# Nanobody mutations against a Vagococcus putative Se/S carrier protein-like domain-containing protein

Target sequence: MNEYYLLSFDSTHQAIKSETLLKGTDYTFRLIPTPGEITAGCGLTLKTEQDVHAIVDFLKERSITWHGLYQVISESGTKVYQEIK

Starting nanobody (numbered sequentially, not by an antibody scheme): QVQLVESGGGLVQAGGSLRLSCTASGYISSITTYAWYRQAPGKERELVAAISSEGRTIYADSVKGRFTISRDNTKNTVSLQMDSLKPEDTAVYYCNAEVKRPSTGRYEHFWGQGTQVTVSS

Predicted structure:
Amino acid sequence: MNEYYLLSFDSTHQAIKSETLLKGTDYTFRLIPTPGEITAGCGLTLKTEQDVHAIVDFLKERSITWHGLYQVISESGTKVYQEIK
Amino acid sequence: QVQLVESGGGLVQAGGSLRLSCTASGYISSITTYAWYRQAPGKERELVAAISSEGRTIYADSVKGRFTISRDNTKNTVSLQMDSLKPEDTAVYYCNAEVKRPSTGRYEHFWGQGTQVTVSS
């Protein structure tokens, strides 16, 4: 089962700061254009296939804010987006 | 309130270059980030490049290595140098400025009216 996580932002500044902070770590991630299927205030969304909660905890400790957290499961070319609280 | 005015769009042959410029006025001291977005016909508006107040830059994968965002704080401008242009880069390009409201901590986005870039094969 292929799955990954998305962390959306309301602020481009917060998204860029998140990238800067995460580049100093061994976490795997990248910033992508925000998919139309999720809610965000800006056009940058963090994508990762690793445990997203480790990344979220890291960013929380550094006072980063975001809009929403989503799990994406892709089966047979169909994607399902599920918001995680 | 922030006002943004874009310039520099036009028609160019594939492989060519254009430089877009955006001038900001109003409450510009509170801007946290400038960005360029683009929207092709029938597609959603997508972020192309952004530059933070600290000078950090980010690029969409599709333009990385070909486009360069820069800002000039003495002229209150943000620019997008677009090199090695492809027909796929054809779109309306929009300047965006993000402001953090001090009273609420919420983010507000301001947009220019857009400038057309057309890349012919």

All structures and binding effects described here were predicted by computation rather than measured in a laboratory.

## T33Y

In the starting design, the first reference, T33 of the nanobody's CDR1 lay against target T12 and hydrogen-bonded to the backbone of target H13. With tyrosine there, the mutant was far less likely to bind, by the model. It could not be placed reliably on the target, perhaps because the ring needed more room than this helical patch allowed.

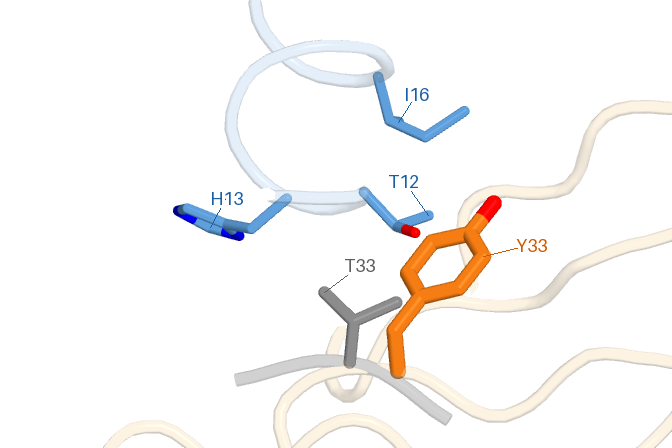
T33Y beside target T12, H13 and I16, with the old side chain gray, the new one orange and target residues blue. Here and below, any dashes link polar atoms that lie close in one sampled model; some don't hold up in repeat predictions, and the text doesn't count them.

## Y107Q

Y107, in CDR3, rested against S11 in a target loop. The calculation disfavored glutamine at this position. Q107 still touched S11, while elsewhere binder R56 gained a hydrogen bond to target T20 and binder I58 lost contact with target E19. A flexible amide may have covered the loop less well than a flat ring.

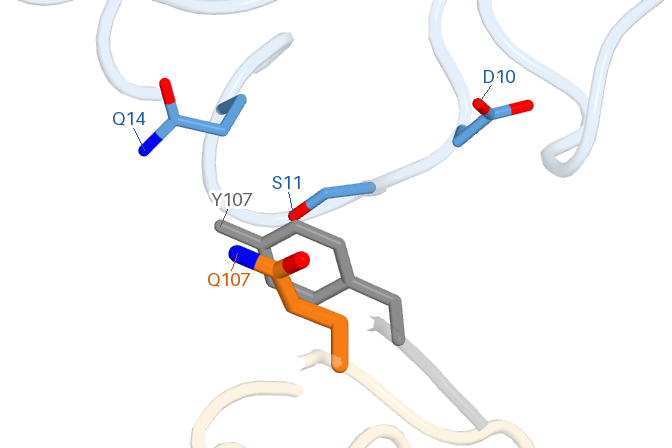
Y107Q with target D10, S11 and Q14.

## R56Y

R56, in CDR2, lay along I16 and T20 of the target helix. The tyrosine mutant was less likely to bind, by the model. Y56 only grazed I16 and had no contact with T20, suggesting that a rigid ring followed the helix poorly.

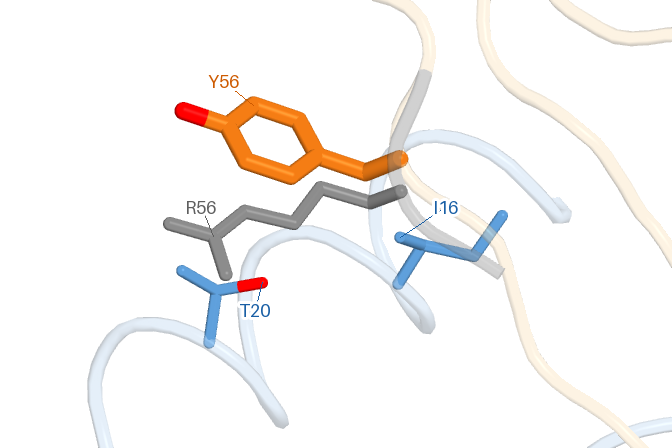
R56Y with target I16 and T20.

## R56A, E98H and H109K

Besides R56 on the target helix, this mutant changed CDR3 residues E98 and H109. E98 touched target S11 and T12 and hydrogen-bonded to S11 and the backbone of T12 and H13; H109 bonded to the backbone of target D10 and G41. The calculation strongly disfavored the combination, which yielded no dependable complex. Disrupted hydrogen bonding was a plausible cause, but no single mutation could be blamed.

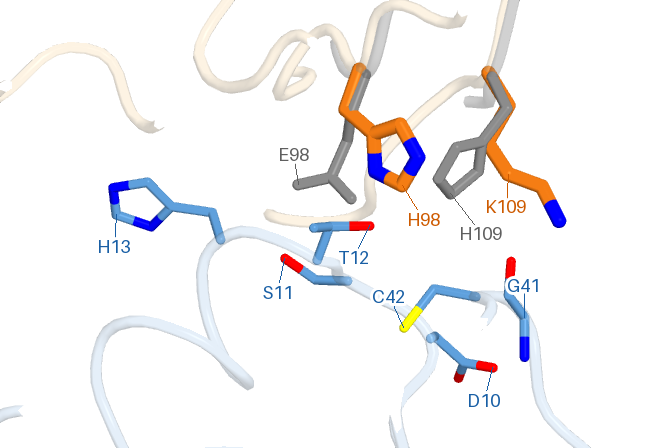
E98H and H109K, laid onto the earlier design's pose, with target D10, S11, T12, H13, G41 and C42.

## E98G

Binder E98 pointed its carboxylate at the start of the target helix, where exposed backbone NH groups typically welcome a negative charge. Glycine left the nanobody about as likely to bind, by the model, and the reference stayed. However, the mutant adopted a different pose, with no consistent target contact at G98. The tie therefore did not show that the original pose could do without glutamate.

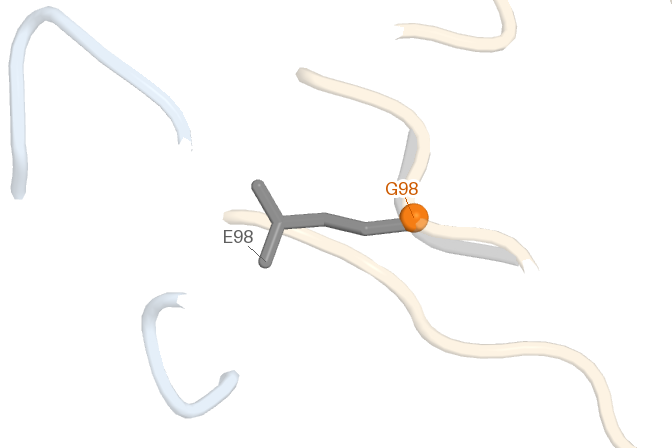
E98G, with the old binder laid onto the new pose and no target residue close enough to be drawn.

## R56K, I58L and E98K

I58, in CDR2, sat among target I16, E19, L31 and L44. It changed together with R56, next to target I16 and T20, and E98, at the start of the helix. By the model, this mutant was much less likely to bind, and its placement was uncertain. A positive lysine facing backbone NH groups was a reasonable suspect, although the mutations were not separated.

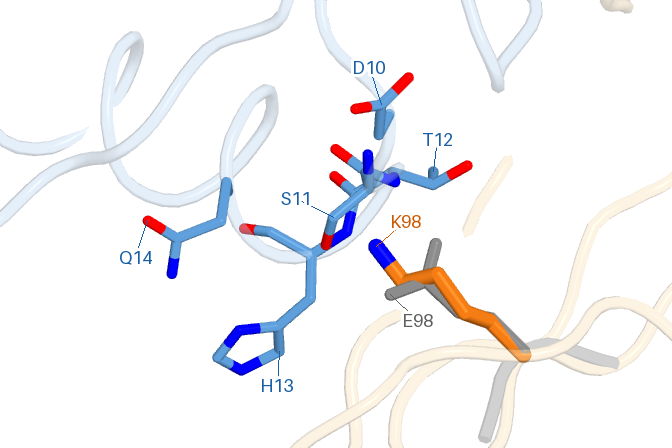
E98K, laid onto the earlier design's pose, with target D10, S11, T12, H13 and Q14.

## R56G

This mutation removed the side chain that binder R56 laid across target I16 and T20. It was disfavored by the calculation. G56 scarcely reached I16, binder L47 lost contact with target G43, and binder H109 lost its bond to the target's D10 backbone. Glycine may have loosened CDR2 as well as giving up contact surface.

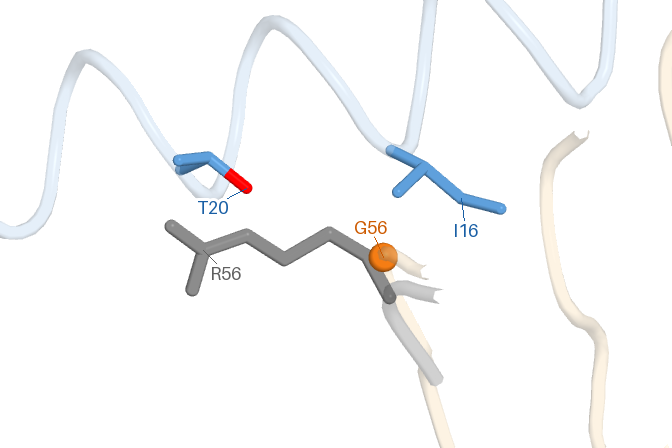
R56G with target I16 and T20.

## E98D

Aspartate kept the charge of binder E98, which bonded to target S11, T12 and H13, but shortened its reach by one carbon. The mutant was less likely to bind, by the model. D98 retained only the bond to the T12 backbone, though binder Y107 gained contact with target Q14. In this pose, length appeared to matter along with charge.

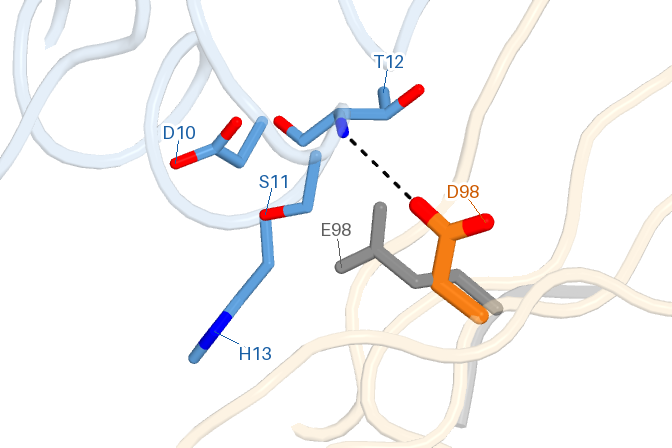
E98D with target D10, S11, T12 and H13.

## S52T

S52, in CDR2, made only glancing contact with H13 and I16 on the target helix. The calculation favored threonine, and this mutant became the reference. T52 sat firmly against both residues, although binder I58 lost contact with target E19. The added methyl group probably filled a small gap while preserving the hydroxyl.

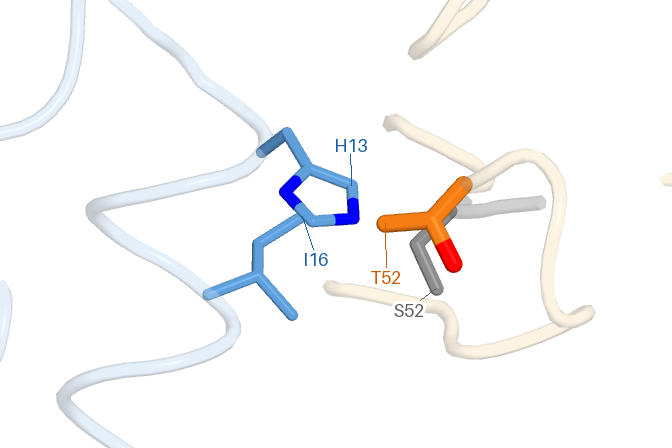
S52T with target H13 and I16.

## R56I

In the reference carrying T52, binder R56 touched target I16 and T20 and hydrogen-bonded to T20. The calculation neither favored nor disfavored isoleucine, so arginine stayed. I56 merely brushed I16, and binder E98 no longer lay closely against target T12. The T20 contact was evidently dispensable here, and the contacts did not explain why isoleucine fared better than tyrosine or glycine had.

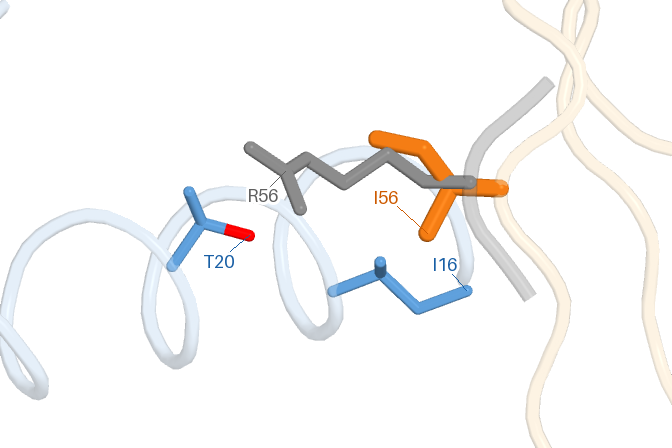
R56I with target I16 and T20.

## Y107W

Binder Y107 now covered target D10, S11 and Q14. With tryptophan, the design was roughly as likely to bind, by the model, and the reference was unchanged. W107 extended to target H13, and binder E98 gained a hydrogen bond to target T12 while losing one to S11. Binder T32 lost its contact with H13, and binder E54 its bond to it, so gains and losses may have cancelled.

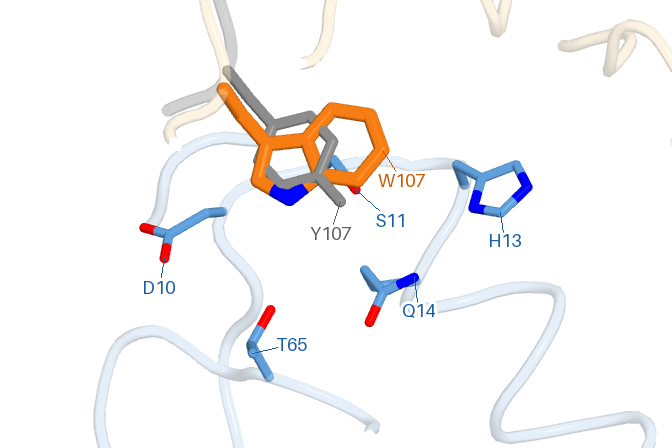
Y107W with target D10, S11, H13, Q14 and T65.

## T32S

T32, in CDR1, leaned on target H13. Serine, which lacks threonine's methyl group, was disfavored by the calculation. S32 hardly met H13, suggesting that the methyl supplied useful contact with the histidine.

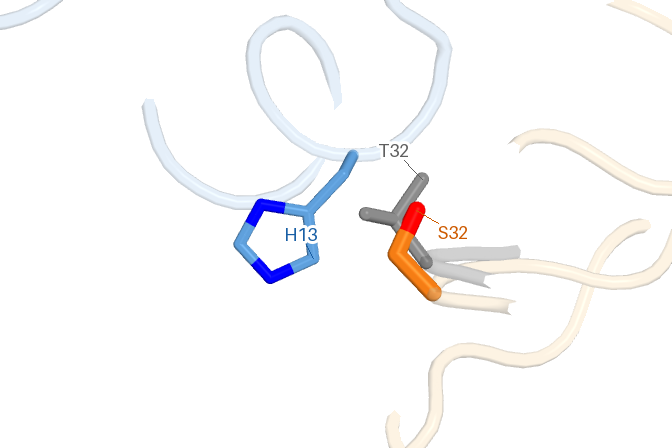
T32S with target H13.

## T52N, E54L and R56K

These CDR2 residues all faced the target helix: T52 touched H13 and I16, E54 touched and hydrogen-bonded to H13, and R56 reached I16 and T20. The mutant was far less likely to bind, by the model, and no trustworthy pose emerged. Leucine could not reproduce the glutamate's hydrogen bond, and asparagine lacked threonine's methyl, but their individual costs were unknown.

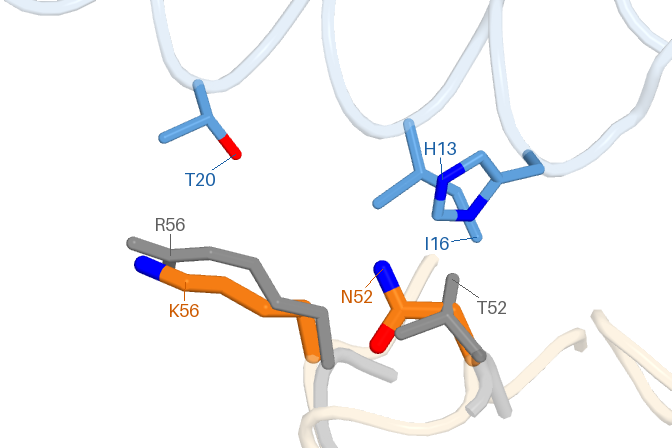
R56K and T52N with target H13, I16 and T20.

## Y107R

Arginine replaced the binder's Y107 ring over target D10, S11 and Q14. The calculation strongly disfavored this mutant and could not position it with confidence. Although D10 offered an opposite charge, a long, flexible cation was apparently a poor substitute for an aromatic surface.

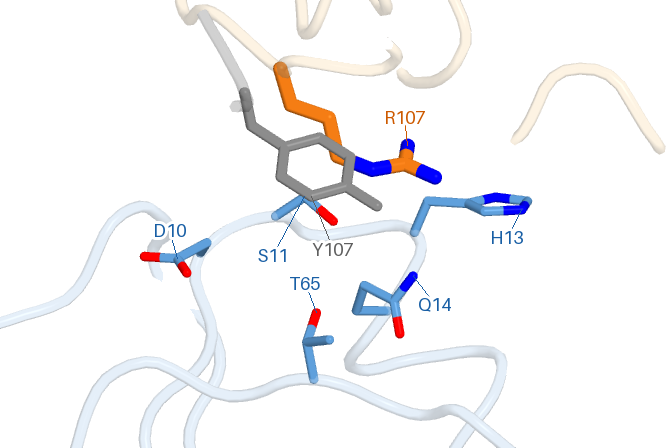
Y107R with target D10, S11, H13, Q14 and T65.

## Y107N

Here binder Y107, spanning target D10, S11 and Q14, became a small amide. By the model, the mutant was less likely to bind. N107 touched only S11. Together with the glutamine, arginine and tryptophan mutants, this pointed to a preference for a broad ring.

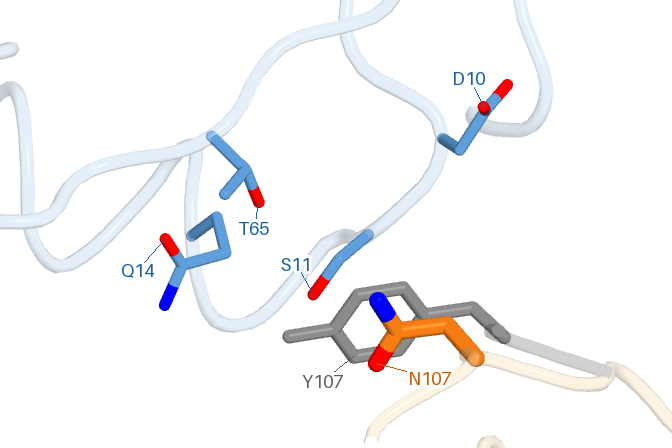
Y107N with target D10, S11, Q14 and T65.

## A50V, I58M and E98D

In CDR2, A50 lightly touched target T12 and I16, and I58 met target I16, L31 and L44; E98 bonded to the start of the target helix. The combination was heavily disfavored by the calculation. V50 pressed against T12 and I16 and M58 kept the same partners, but D98 held only S11.

Elsewhere, binder T33 shifted from target T12 toward H13, binder R56 traded target T20 for a salt bridge with E19, and binder Y37 lost close contact with target G43. E98D had been unfavorable alone and probably contributed, but the others' share was unresolved.

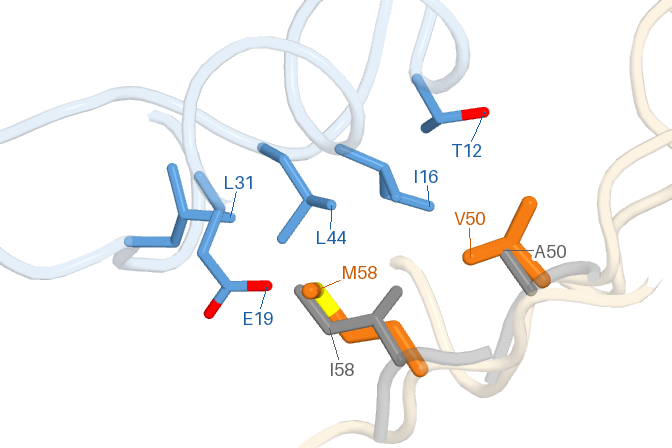
I58M and A50V with target T12, I16, E19, L31 and L44.

## I58F

Binder I58 occupied a hydrophobic patch formed by target I16, on the helix, and L31 and L44, on strands. Phenylalanine made the nanobody more likely to bind, by the model, and joined T52 in the new reference. F58 had the same partners, so its larger ring presumably covered them more fully.

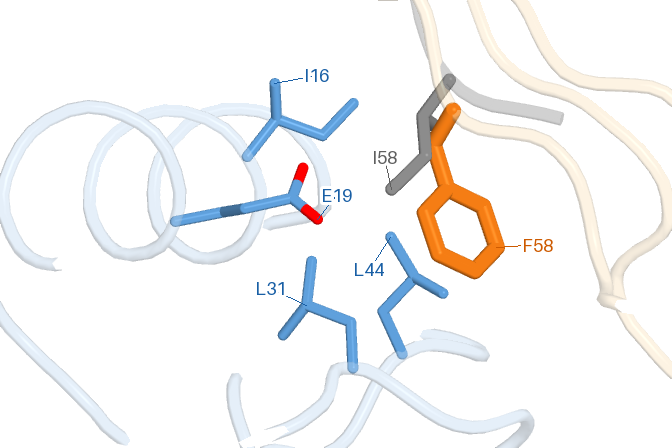
I58F with target I16, E19, L31 and L44.

## T52S, R56L and F58A

In this reference, binder T52 touched target H13 and I16, R56 touched target T20, and F58 covered the hydrophobic patch. The calculation disfavored changing them together. L56 made contact with I16, but S52 and A58 only skimmed their neighbors, and binder H109 lost its bond to the target's D10 backbone. Lost bulk at 52 and 58 was a likely explanation, consistent with the earlier single mutations.

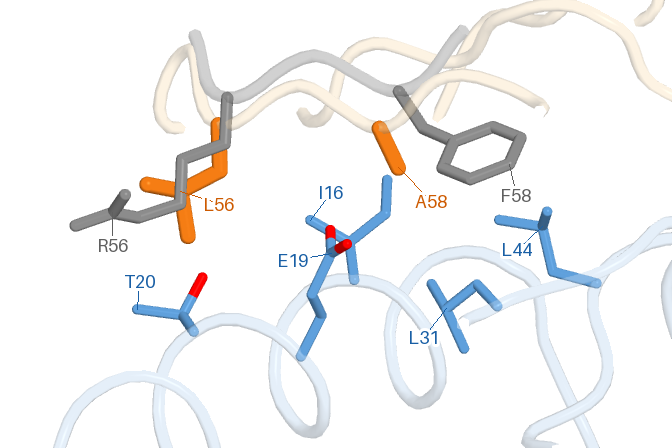
F58A and R56L with target I16, E19, T20, L31 and L44.

## T33A, F58R and Y107W

Binder T33 touched target T12 and bonded to the H13 backbone, F58 covered target I16, L31 and L44, and Y107 touched only target S11. This mutant was more likely to bind, by the model, and became the reference.

R58 gave up L44 but lay against I16, E19 and L31, forming a salt bridge with E19 and a hydrogen bond to the L31 backbone. Arginine's hydrocarbon stem and charged tip plausibly suited a hydrophobic patch with a polar rim. W107 spread over target D10, S11 and Q14, while A33 kept only faint contact with T12 and H13. Binder E98 gained a bond to T12, and binder H109 settled against target G41. No mutation could take sole credit; Y107W alone had been neutral in an earlier reference.

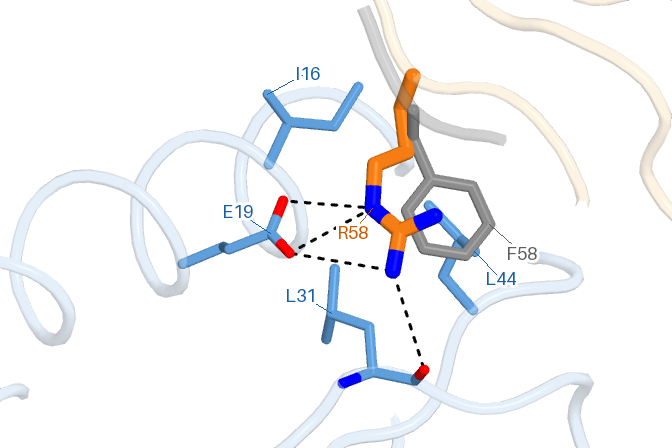
F58R with target I16, E19, L31 and L44.

## The final design and what the target wants

The best design overall carried T33A, S52T, I58R and Y107W. By the model, it was far more likely to bind than the starting nanobody, and its interface was predicted with confidence.

Final sequence: QVQLVESGGGLVQAGGSLRLSCTASGYISSITAYAWYRQAPGKERELVAAITSEGRTRYADSVKGRFTISRDNTKNTVSLQMDSLKPEDTAVYYCNAEVKRPSTGRWEHFWGQGTQVTVSS

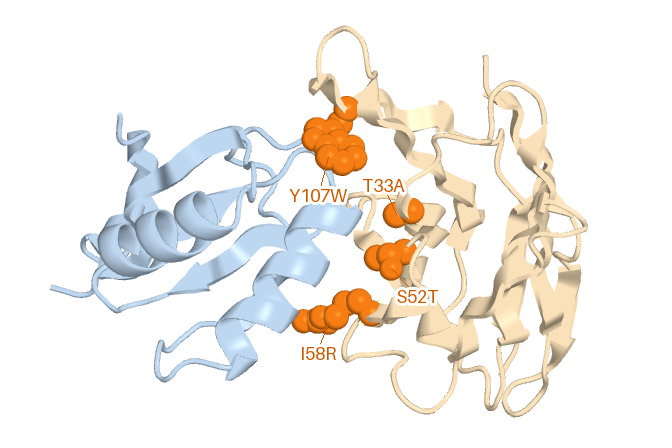
The final complex, with the target pale blue, the binder pale orange and side chains that differ from the start as orange spheres.

The predictions favored a binder fitted closely to the target helix from T12 to T20. In this pose, glutamate at binder position 98 reached target S11 and the backbone of T12 and H13 better than aspartate did. Threonines at binder 32 and 52 suited target H13 better than serines. Binder 58 favored a large side chain over target I16 and L31, either phenylalanine or, in the final combination, arginine that also reached E19. Binder 107 favored tyrosine or tryptophan over the target's D10 and S11 loop, and binder 56 accepted arginine or isoleucine.

Other binder contacts persisted but were never tested individually: E54 with target H13, H109 with the backbone of target D10 and G41, and framework Y37 and L47 around target G43 and L44. In the final complex, framework E44 also bonded to the backbone of target G36.

The predictions argued against tyrosine at binder 33, tyrosine or glycine at 56, and amides or arginine at 107. Histidine and lysine at 98 appeared only in strongly disfavored combinations, so the case against them was indirect.